The target is endoribonuclease YbeY from the Patescibacteria group.

Target sequence: MKETLSVINKTKSRIPVLPILRIKNDILGPKYSLSIAYVNEKTSRELNKKWRHKDCPTNVLSFSLSKNSGELILAPSVIKKETKKFNKNFRDLLGFLVIHGMLHLKGMSHSSRMERAEQKNDKKYFGGHRRGHPHDESRRGRV

Starting binder: HLTEFDKIDIQVFMLVLRVENKNVTGESLKIKKEILAMAKKLFKLIGENAAKGGKSKKLQKEIRALFSKMESAAYKFIKDN

A model of the two together, with the target as the first chain:
């Protein structure tokens, strides 16, 4: 009996509710064992230095451990600083980076194919036309 | 590329977070502290092996044995609490 999703928040940040299990099952499969940790900026820097040899904080670290297991480590404080750059609110950027990390765990490298998969999944889970896609419907020039 | 010992290091880190997240008392607290002590020793041994170029057969054997013990205890503790 193997737990397939573990999510731990080690920060003071309030983490918005994301449909992580549904996204994981869609991208990685229901039997893939995924662990997610939210960490502070200091910890992100330490891990990036230790495991990626880059002495700076980063928004997401992804580590494939086996064919059916992997880990994501996200830094909410770094992500919050990037919301303007990505033109997304915190929830949508966090969701996008979770998708991005899972596609890396699946074995995709940075490419046009990965970008299309990111956009497809981002639209499916976070780009809701009914709630806040103000440019789709209003682009008809009515306003 | 991640080595075997990089992967152990990452797995110990994540297990520590899951174990720390359990608020326990009594005998379970004693077990929690024992698991965290094994993790602390693992981080030290992994660091020592890395400092020697990752090739110390003695340290590698010690890391594998302690990780097997720590991992088993951690999963049982997480399941029980």
């Amino acid at each position: 009996m193997k737990e397939t999703l573990s999510v731990i928040n080690k920060t003071k940040s309030r983490i918005p509710v994301l449909p992580i299990l549904r996204i994981k099952n869609d991208i990685l499969g229901p039997k893939y064992s995924l662990s997610i940790a939210y960490v502070n900026e200091k910890t992100s820097r330490e891990l990036n230095k230790k495991w990626r040899h880059k002495d700076c904080p980063t928004n997401v670290l992804s580590f494939s451990l086996s064919k059916n297991s992997g880990e994501l480590i996200l830094a909410p404080s770094v992500i919050k600083k990037e919301t303007k750059k990505f033109n997304k609110n915190f929830r949508d950027l966090l969701g996008f980076l979770v998708i991005h990390g899972m596609l890396h765990l699946k074995g995709m490298s940075h490419s046009s194919r990965m970008e299309r998969a990111e956009q497809k999944n981002d639209k499916k889970y976070f780009g809701g036309h009914r709630r806040g896609h103000p440019h789709d419907e209003s682009r008809r020039g009515r306003v | 590329h991640l080595t075997e010992f990089d992967k152990i290091d990452i797995q110990v880190f994540m297990l520590v977070l899951r174990v720390e997240n359990k608020n326990v008392t009594g005998e379970s607290l004693k077990i929690k502290k024992e698991i965290l002590a094994m993790a602390k020793k693992l981080f030290k041994l992994i660091g020592e092996n890395a400092a020697k170029g990752g090739k110390s057969k003695k340290l590698q054997k010690e890391i594998r044995a302690l990780f097997s013990k720590m991992e088993s205890a951690a999963y049982k503790f997480i399941k029980d609490n």

All structures and binding effects described here are computed predictions, not experimental measurements.

## Step 1: Lys7→Ile, Arg18→Gly

The starting binder is the first baseline. In its first helix, Lys7 rests against target Leu65 and hydrogen-bonds to its backbone, while Arg18 forms a salt bridge with target Glu3, hydrogen-bonds to Ser6 and touches Ile8.

The result is a large predicted loss, with no reliable binding pose. Neither new side chain can hydrogen-bond, and glycine may also loosen the helix.

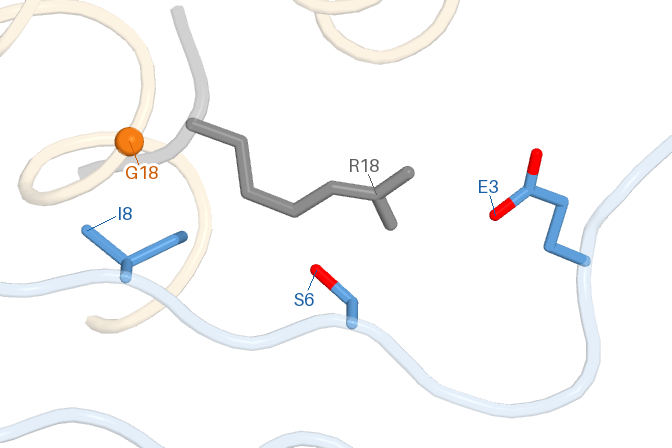
Arg18→Gly near target Glu3, Ser6 and Ile8, with the old side chain gray, the new one orange and target residues blue. The close-ups each come from a single predicted structure, whose polar contacts are dashed; only those that persist from model to model count as bonds in the text.

## Step 2: Phe13→Leu, Arg18→Lys

Binder Phe13 nestles among target Thr43, Leu47, Trp51 and Ile73, and Arg18 anchors to target Glu3 and Ser6.

Predicted binding is sharply reduced. Leu13 reaches only target Leu47, and Lys18 only Ile8. Leucine probably underfills the hydrophobic patch, while lysine keeps the charge without reproducing arginine's polar bonds.

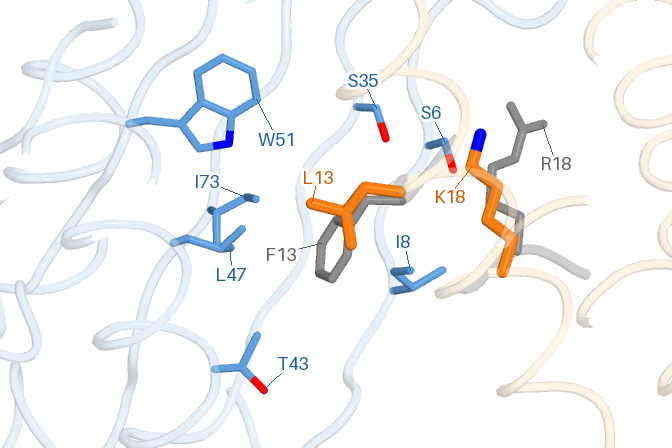
Phe13→Leu and Arg18→Lys with target Ser6, Ile8, Leu47 and Trp51.

## Step 3: Asp9→Gln

Binder Asp9 forms a salt bridge with target Lys50 and both touches and hydrogen-bonds to Trp51.

The replacement is computed to be favorable and becomes the baseline. Gln9 keeps only the packing against target Trp51, which binder Leu2 and Asp6 now also touch. The contacts do not readily explain the gain, but the salt bridge appears dispensable.

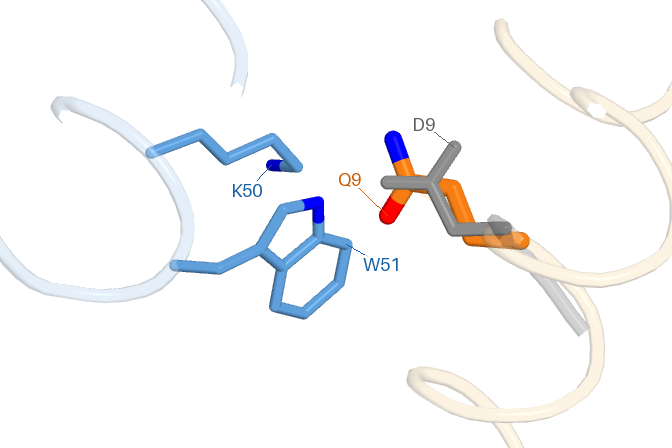
Asp9→Gln beside target Lys50 and Trp51.

## Step 4: Ile10→Val, Arg18→Lys

Binder Ile10 lies against target Trp51, Phe63 and Leu65. Arg18 now touches target Ser6 and Ile8, hydrogen-bonding to the former.

This pair is far inferior by the score. Val10 no longer reaches target Leu65, and Lys18 hydrogen-bonds to Ser35 instead of Ser6. Either the thinner packing or the displaced bond could be responsible.

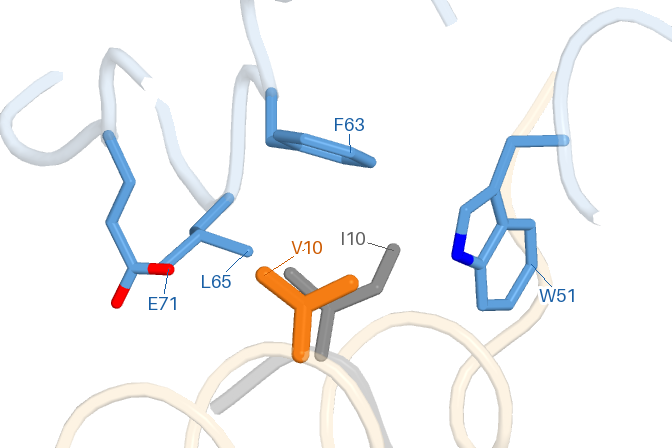
Ile10→Val among target Trp51, Phe63 and Leu65.

## Step 5: Leu2→Tyr, Met14→Val, Arg18→Lys

Binder Leu2, in the opening loop, touches target Trp51. Met14 stretches across target Ser35, Ala37 and Glu71, and Arg18 bonds to Ser6.

Together the replacements are predicted to be very harmful. Tyr2 adds contact with target Phe63 and Val143, and Lys18 bonds to both Ser6 and Ser35, but Val14 retains only Glu71. Losing methionine's reach may outweigh those additions.

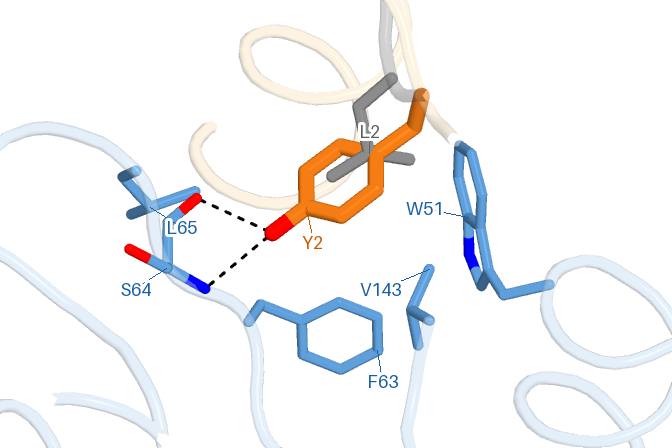
Leu2→Tyr near target Trp51, Phe63 and Val143.

## Step 6: Lys7→Arg, Phe13→Leu, Leu17→Ser

Binder Lys7 touches target Leu65, Phe13 meets Thr43 and Leu47, and Leu17 leans on Lys10.

Predicted binding falls steeply, and no dependable pose emerges. Shrinking binder positions 13 and 17 together plausibly strips too much nonpolar surface from the helix.

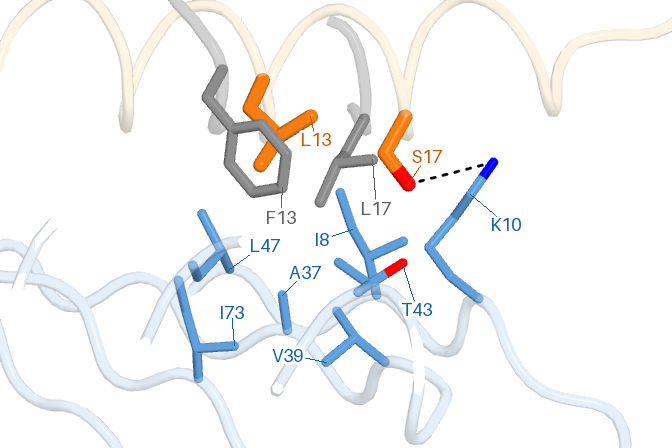
Leu17→Ser and Phe13→Leu with target Lys10, Thr43 and Leu47.

## Step 7: Gln11→Glu, Glu20→Tyr

Binder Gln11 sits against target Leu65, and Glu20 forms a salt bridge with target Lys10.

A large predicted loss follows, leaving the binder's placement uncertain. Tyrosine cannot form the salt bridge, and Glu11 may bring an unwelcome negative charge near target Glu71.

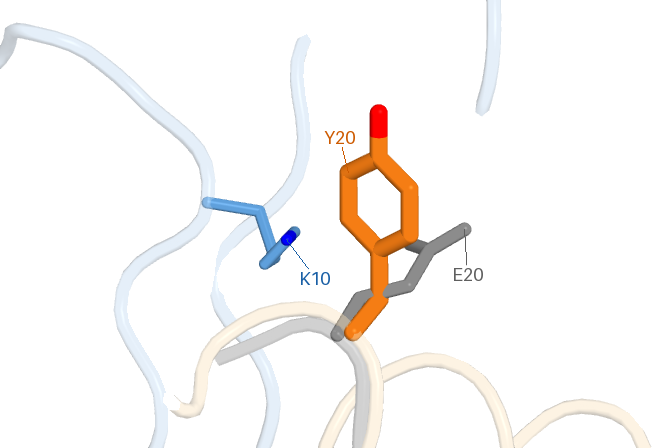
Glu20→Tyr beside target Lys10, with the variant laid onto the baseline's pose.

## Step 8: Gln9→Arg, Gln11→Arg, Glu20→Met

Binder Gln9 touches target Trp51, Gln11 touches Leu65, and Glu20 pairs with Lys10.

The combination is computed to be strongly unfavorable. Arg11 trades target Leu65 for a salt bridge with Glu71, but Arg9 brings its positive charge close to Lys50, and Met20 only grazes Lys10. Repulsion and the broken ion pair likely cost more than the new bridge supplies.

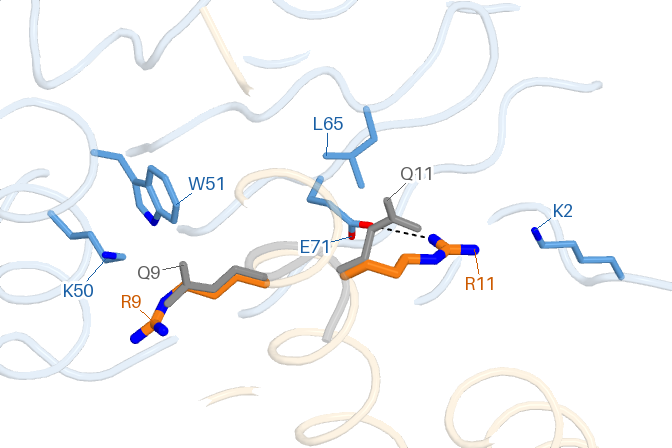
Gln9→Arg and Gln11→Arg near target Lys50, Trp51, Leu65 and Glu71.

## Step 9: Gln9→Tyr, Met14→Ala, Arg18→His

Binder Gln9 contacts target Trp51, Met14 covers Ser35, Ala37 and Glu71, and Arg18 bonds to Ser6.

By the score this variant is much inferior, and it has no trustworthy pose. Alanine and histidine may be too short to reach the target's strands. The tyrosine cannot be judged separately.

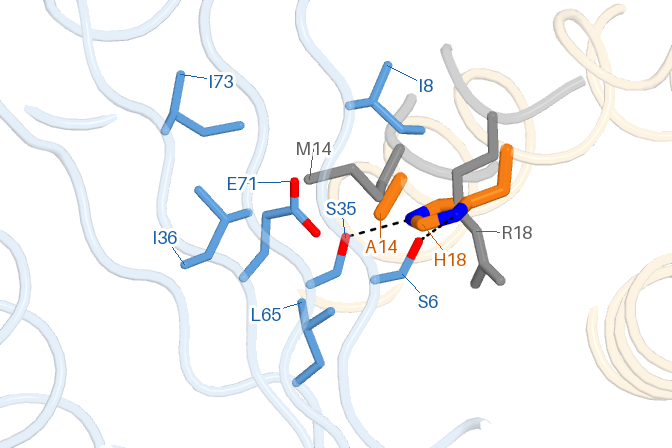
Arg18→His and Met14→Ala near target Ser6, Ile8, Ser35 and Glu71.

## Step 10: Lys7→Leu, Leu17→Val, Glu20→Arg

Binder Lys7 rests on target Leu65, while Leu17 and Glu20 both engage target Lys10.

Predicted binding is greatly reduced, with no convincing arrangement of the complex. Arg20 probably turns attraction to that lysine into repulsion, and valine suits a helix less well than leucine.

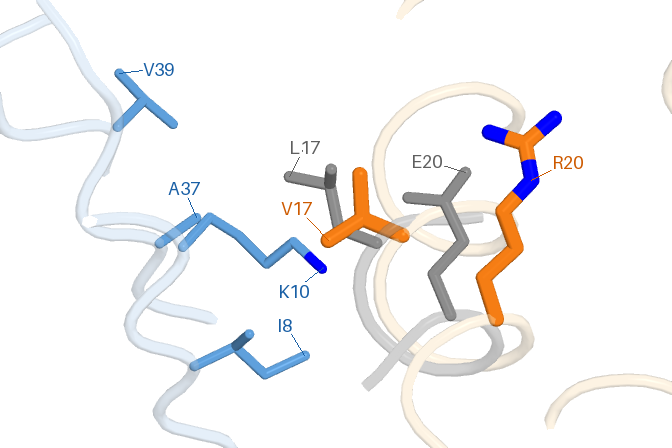
Leu17→Val and Glu20→Arg around target Ile8 and Lys10.

## Step 11: Lys7→Leu, Phe13→Tyr, Asn21→Gln

Binder Lys7 touches target Leu65, Phe13 touches Thr43 and Leu47, and Asn21 touches Ile8.

These replacements bring a heavy predicted loss. Gln21 still meets target Ile8, but Leu7 only brushes Ser64 and Leu65, and Tyr13 loses Thr43. The added hydroxyl may fit poorly in this largely nonpolar patch, though the weakened contact at position 7 could also matter.

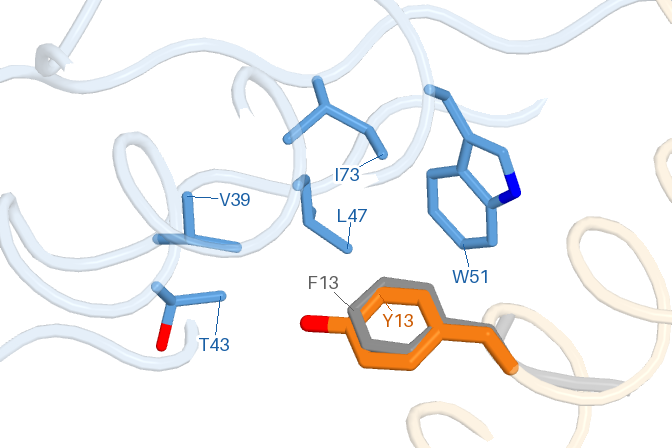
Phe13→Tyr among target Thr43, Leu47, Trp51 and Ile73.

## Step 12: Asn21→Ser, Ile46→Thr

Binder Asn21 lies against target Ile8. Ile46, in the binder's second helix, has no lasting target contact.

Predicted binding is improved, and both replacements enter the baseline. Ser21 only skims target Ile8, Thr46 makes no steady contact, and binder Gln9 gains a hydrogen bond to target Lys50. The helix may settle slightly differently, but neither replacement can be credited alone.

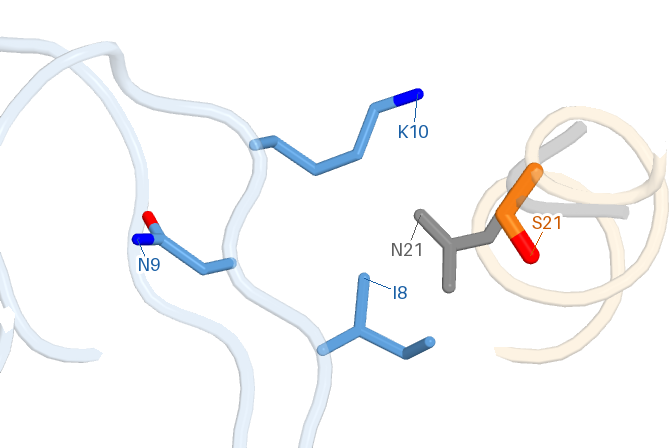
Asn21→Ser near target Ile8, Asn9 and Lys10.

## Step 13: Gln9→Trp, Ile31→Thr, Tyr75→Arg

Binder Gln9 hydrogen-bonds to target Lys50 and touches Trp51. Ile31 and Tyr75, in the binder's second and third helices, have no consistent target contacts.

This step yields a predicted gain, and all its replacements carry forward. Trp9 gives up the hydrogen bond but spreads across target Leu47, Lys50 and Trp51, while binder Phe13 and Met14 regain target Ile73. Broader nonpolar packing is a plausible cause, although Thr31 and Arg75, still without steady contacts, could contribute indirectly.

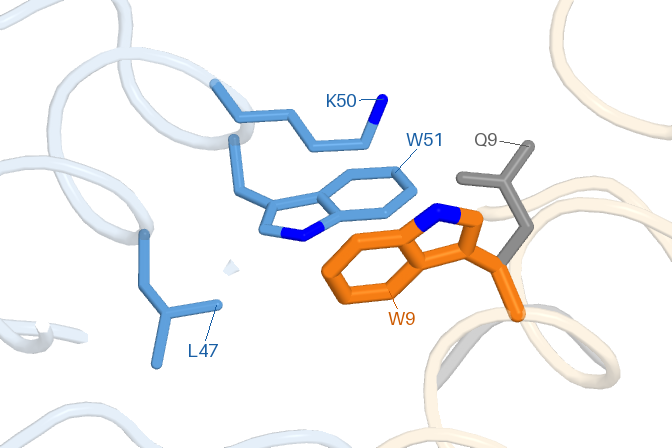
Gln9→Trp against target Leu47, Lys50 and Trp51.

## Step 14: Leu17→Pro, Ser21→Asp, Asp80→Asn

Binder Leu17 leans on target Lys10, and Ser21 lightly touches Ile8 and Lys10. Asp80, in the binder's third helix, has no regular partner on the target.

The set is predicted to be severely harmful, and no reliable pose is found. Proline lacks the backbone hydrogen that a helix needs, so it probably distorts the binding helix.

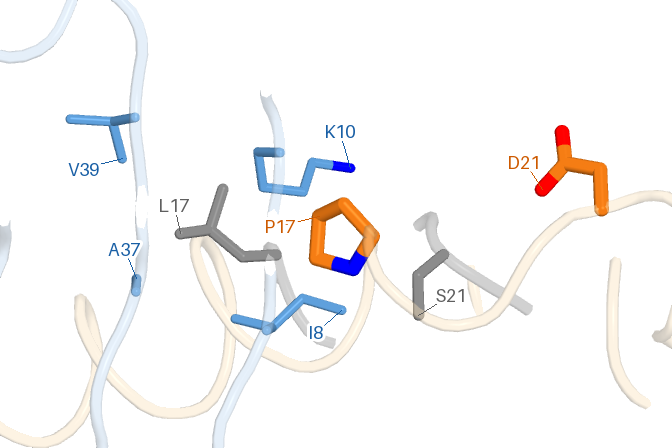
Leu17→Pro and Ser21→Asp near target Ile8 and Lys10, with the variant laid onto the baseline's pose.

## Step 15: Ile10→Tyr, Gln11→His, Arg75→Pro

Binder Ile10 fits against target Trp51 and Phe63, Gln11 touches Leu65, and Arg75 makes no steady target contact.

The variant is computed to be highly unfavorable, with its position on the target unresolved. Tyrosine may crowd the target's aromatic rings, and proline could disrupt the binder's third helix.

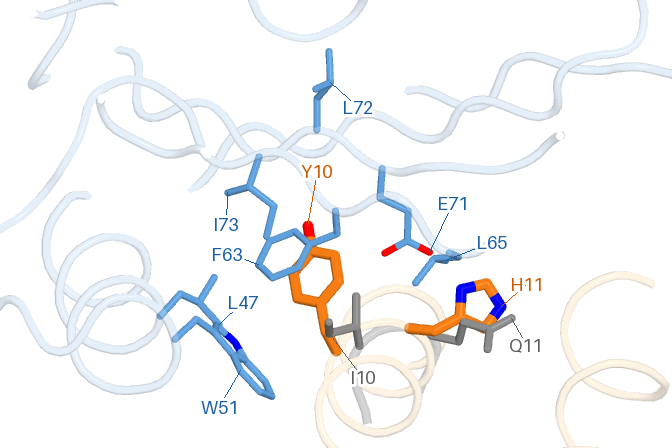
Ile10→Tyr and Gln11→His near target Trp51, Phe63 and Leu65.

## Step 16: Glu20→Tyr, Ser21→Trp

Binder Glu20 holds its salt bridge to target Lys10, while Ser21 grazes Ile8 and Lys10.

Predicted binding is much reduced. Trp21 lies against target Lys10, but Tyr20 finds no stable partner. The new packing seems a poor substitute for the ion pair.

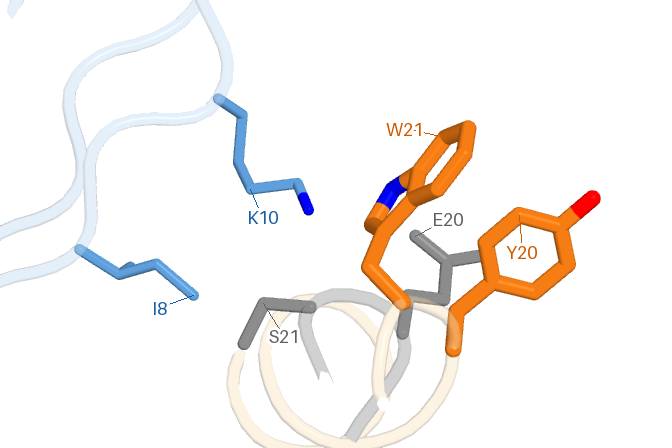
Ser21→Trp and Glu20→Tyr beside target Ile8 and Lys10.

## What the predictions favor

The best design comes from step 13 and carries Asp9→Trp, Asn21→Ser, Ile31→Thr, Ile46→Thr and Tyr75→Arg. It is far superior to the start by the score, and its interface is modelled with confidence.

Final binder: HLTEFDKIWIQVFMLVLRVESKNVTGESLKTKKEILAMAKKLFKLTGENAAKGGKSKKLQKEIRALFSKMESAARKFIKDN

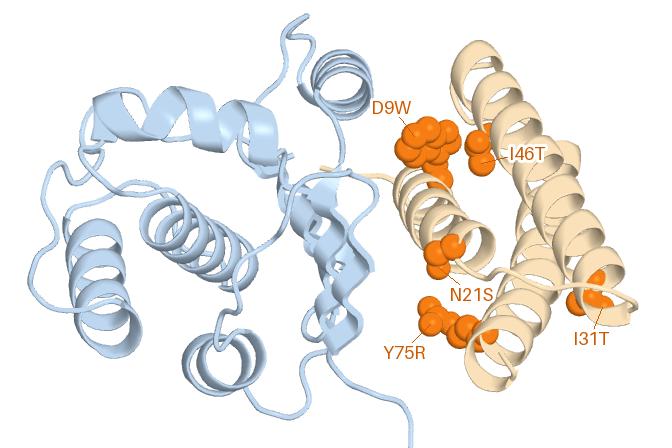
The final complex, with the target pale blue, the binder pale orange and side chains that differ from the start as orange spheres.

The predictions favor one intact helix presenting large nonpolar side chains. Binder Trp9, Ile10 and Phe13 together cover target Thr43, Leu47, Lys50, Trp51, Phe63 and Ile73, with Leu2 and Asp6 also touching Trp51. Binder Met14 supplies a long, flexible reach to target residues 35–37, Glu71 and Ile73.

Around this core, binder Lys7 and Gln11 rest on target Leu65, and Arg18 hydrogen-bonds to target Ser6. Target Lys10 is best served by binder Leu17 for packing and Glu20 for opposite charge, while a small serine suffices at position 21.

The predicted losses argue against shortening binder residues 10, 13, 14 or 17, putting tyrosine at 10 or 13, replacing Lys7, Arg18 or Glu20, placing positive charge by target Lys10 or Lys50, and inserting proline into helices. Each of these was tried only alongside other replacements, so its individual cost remains an inference.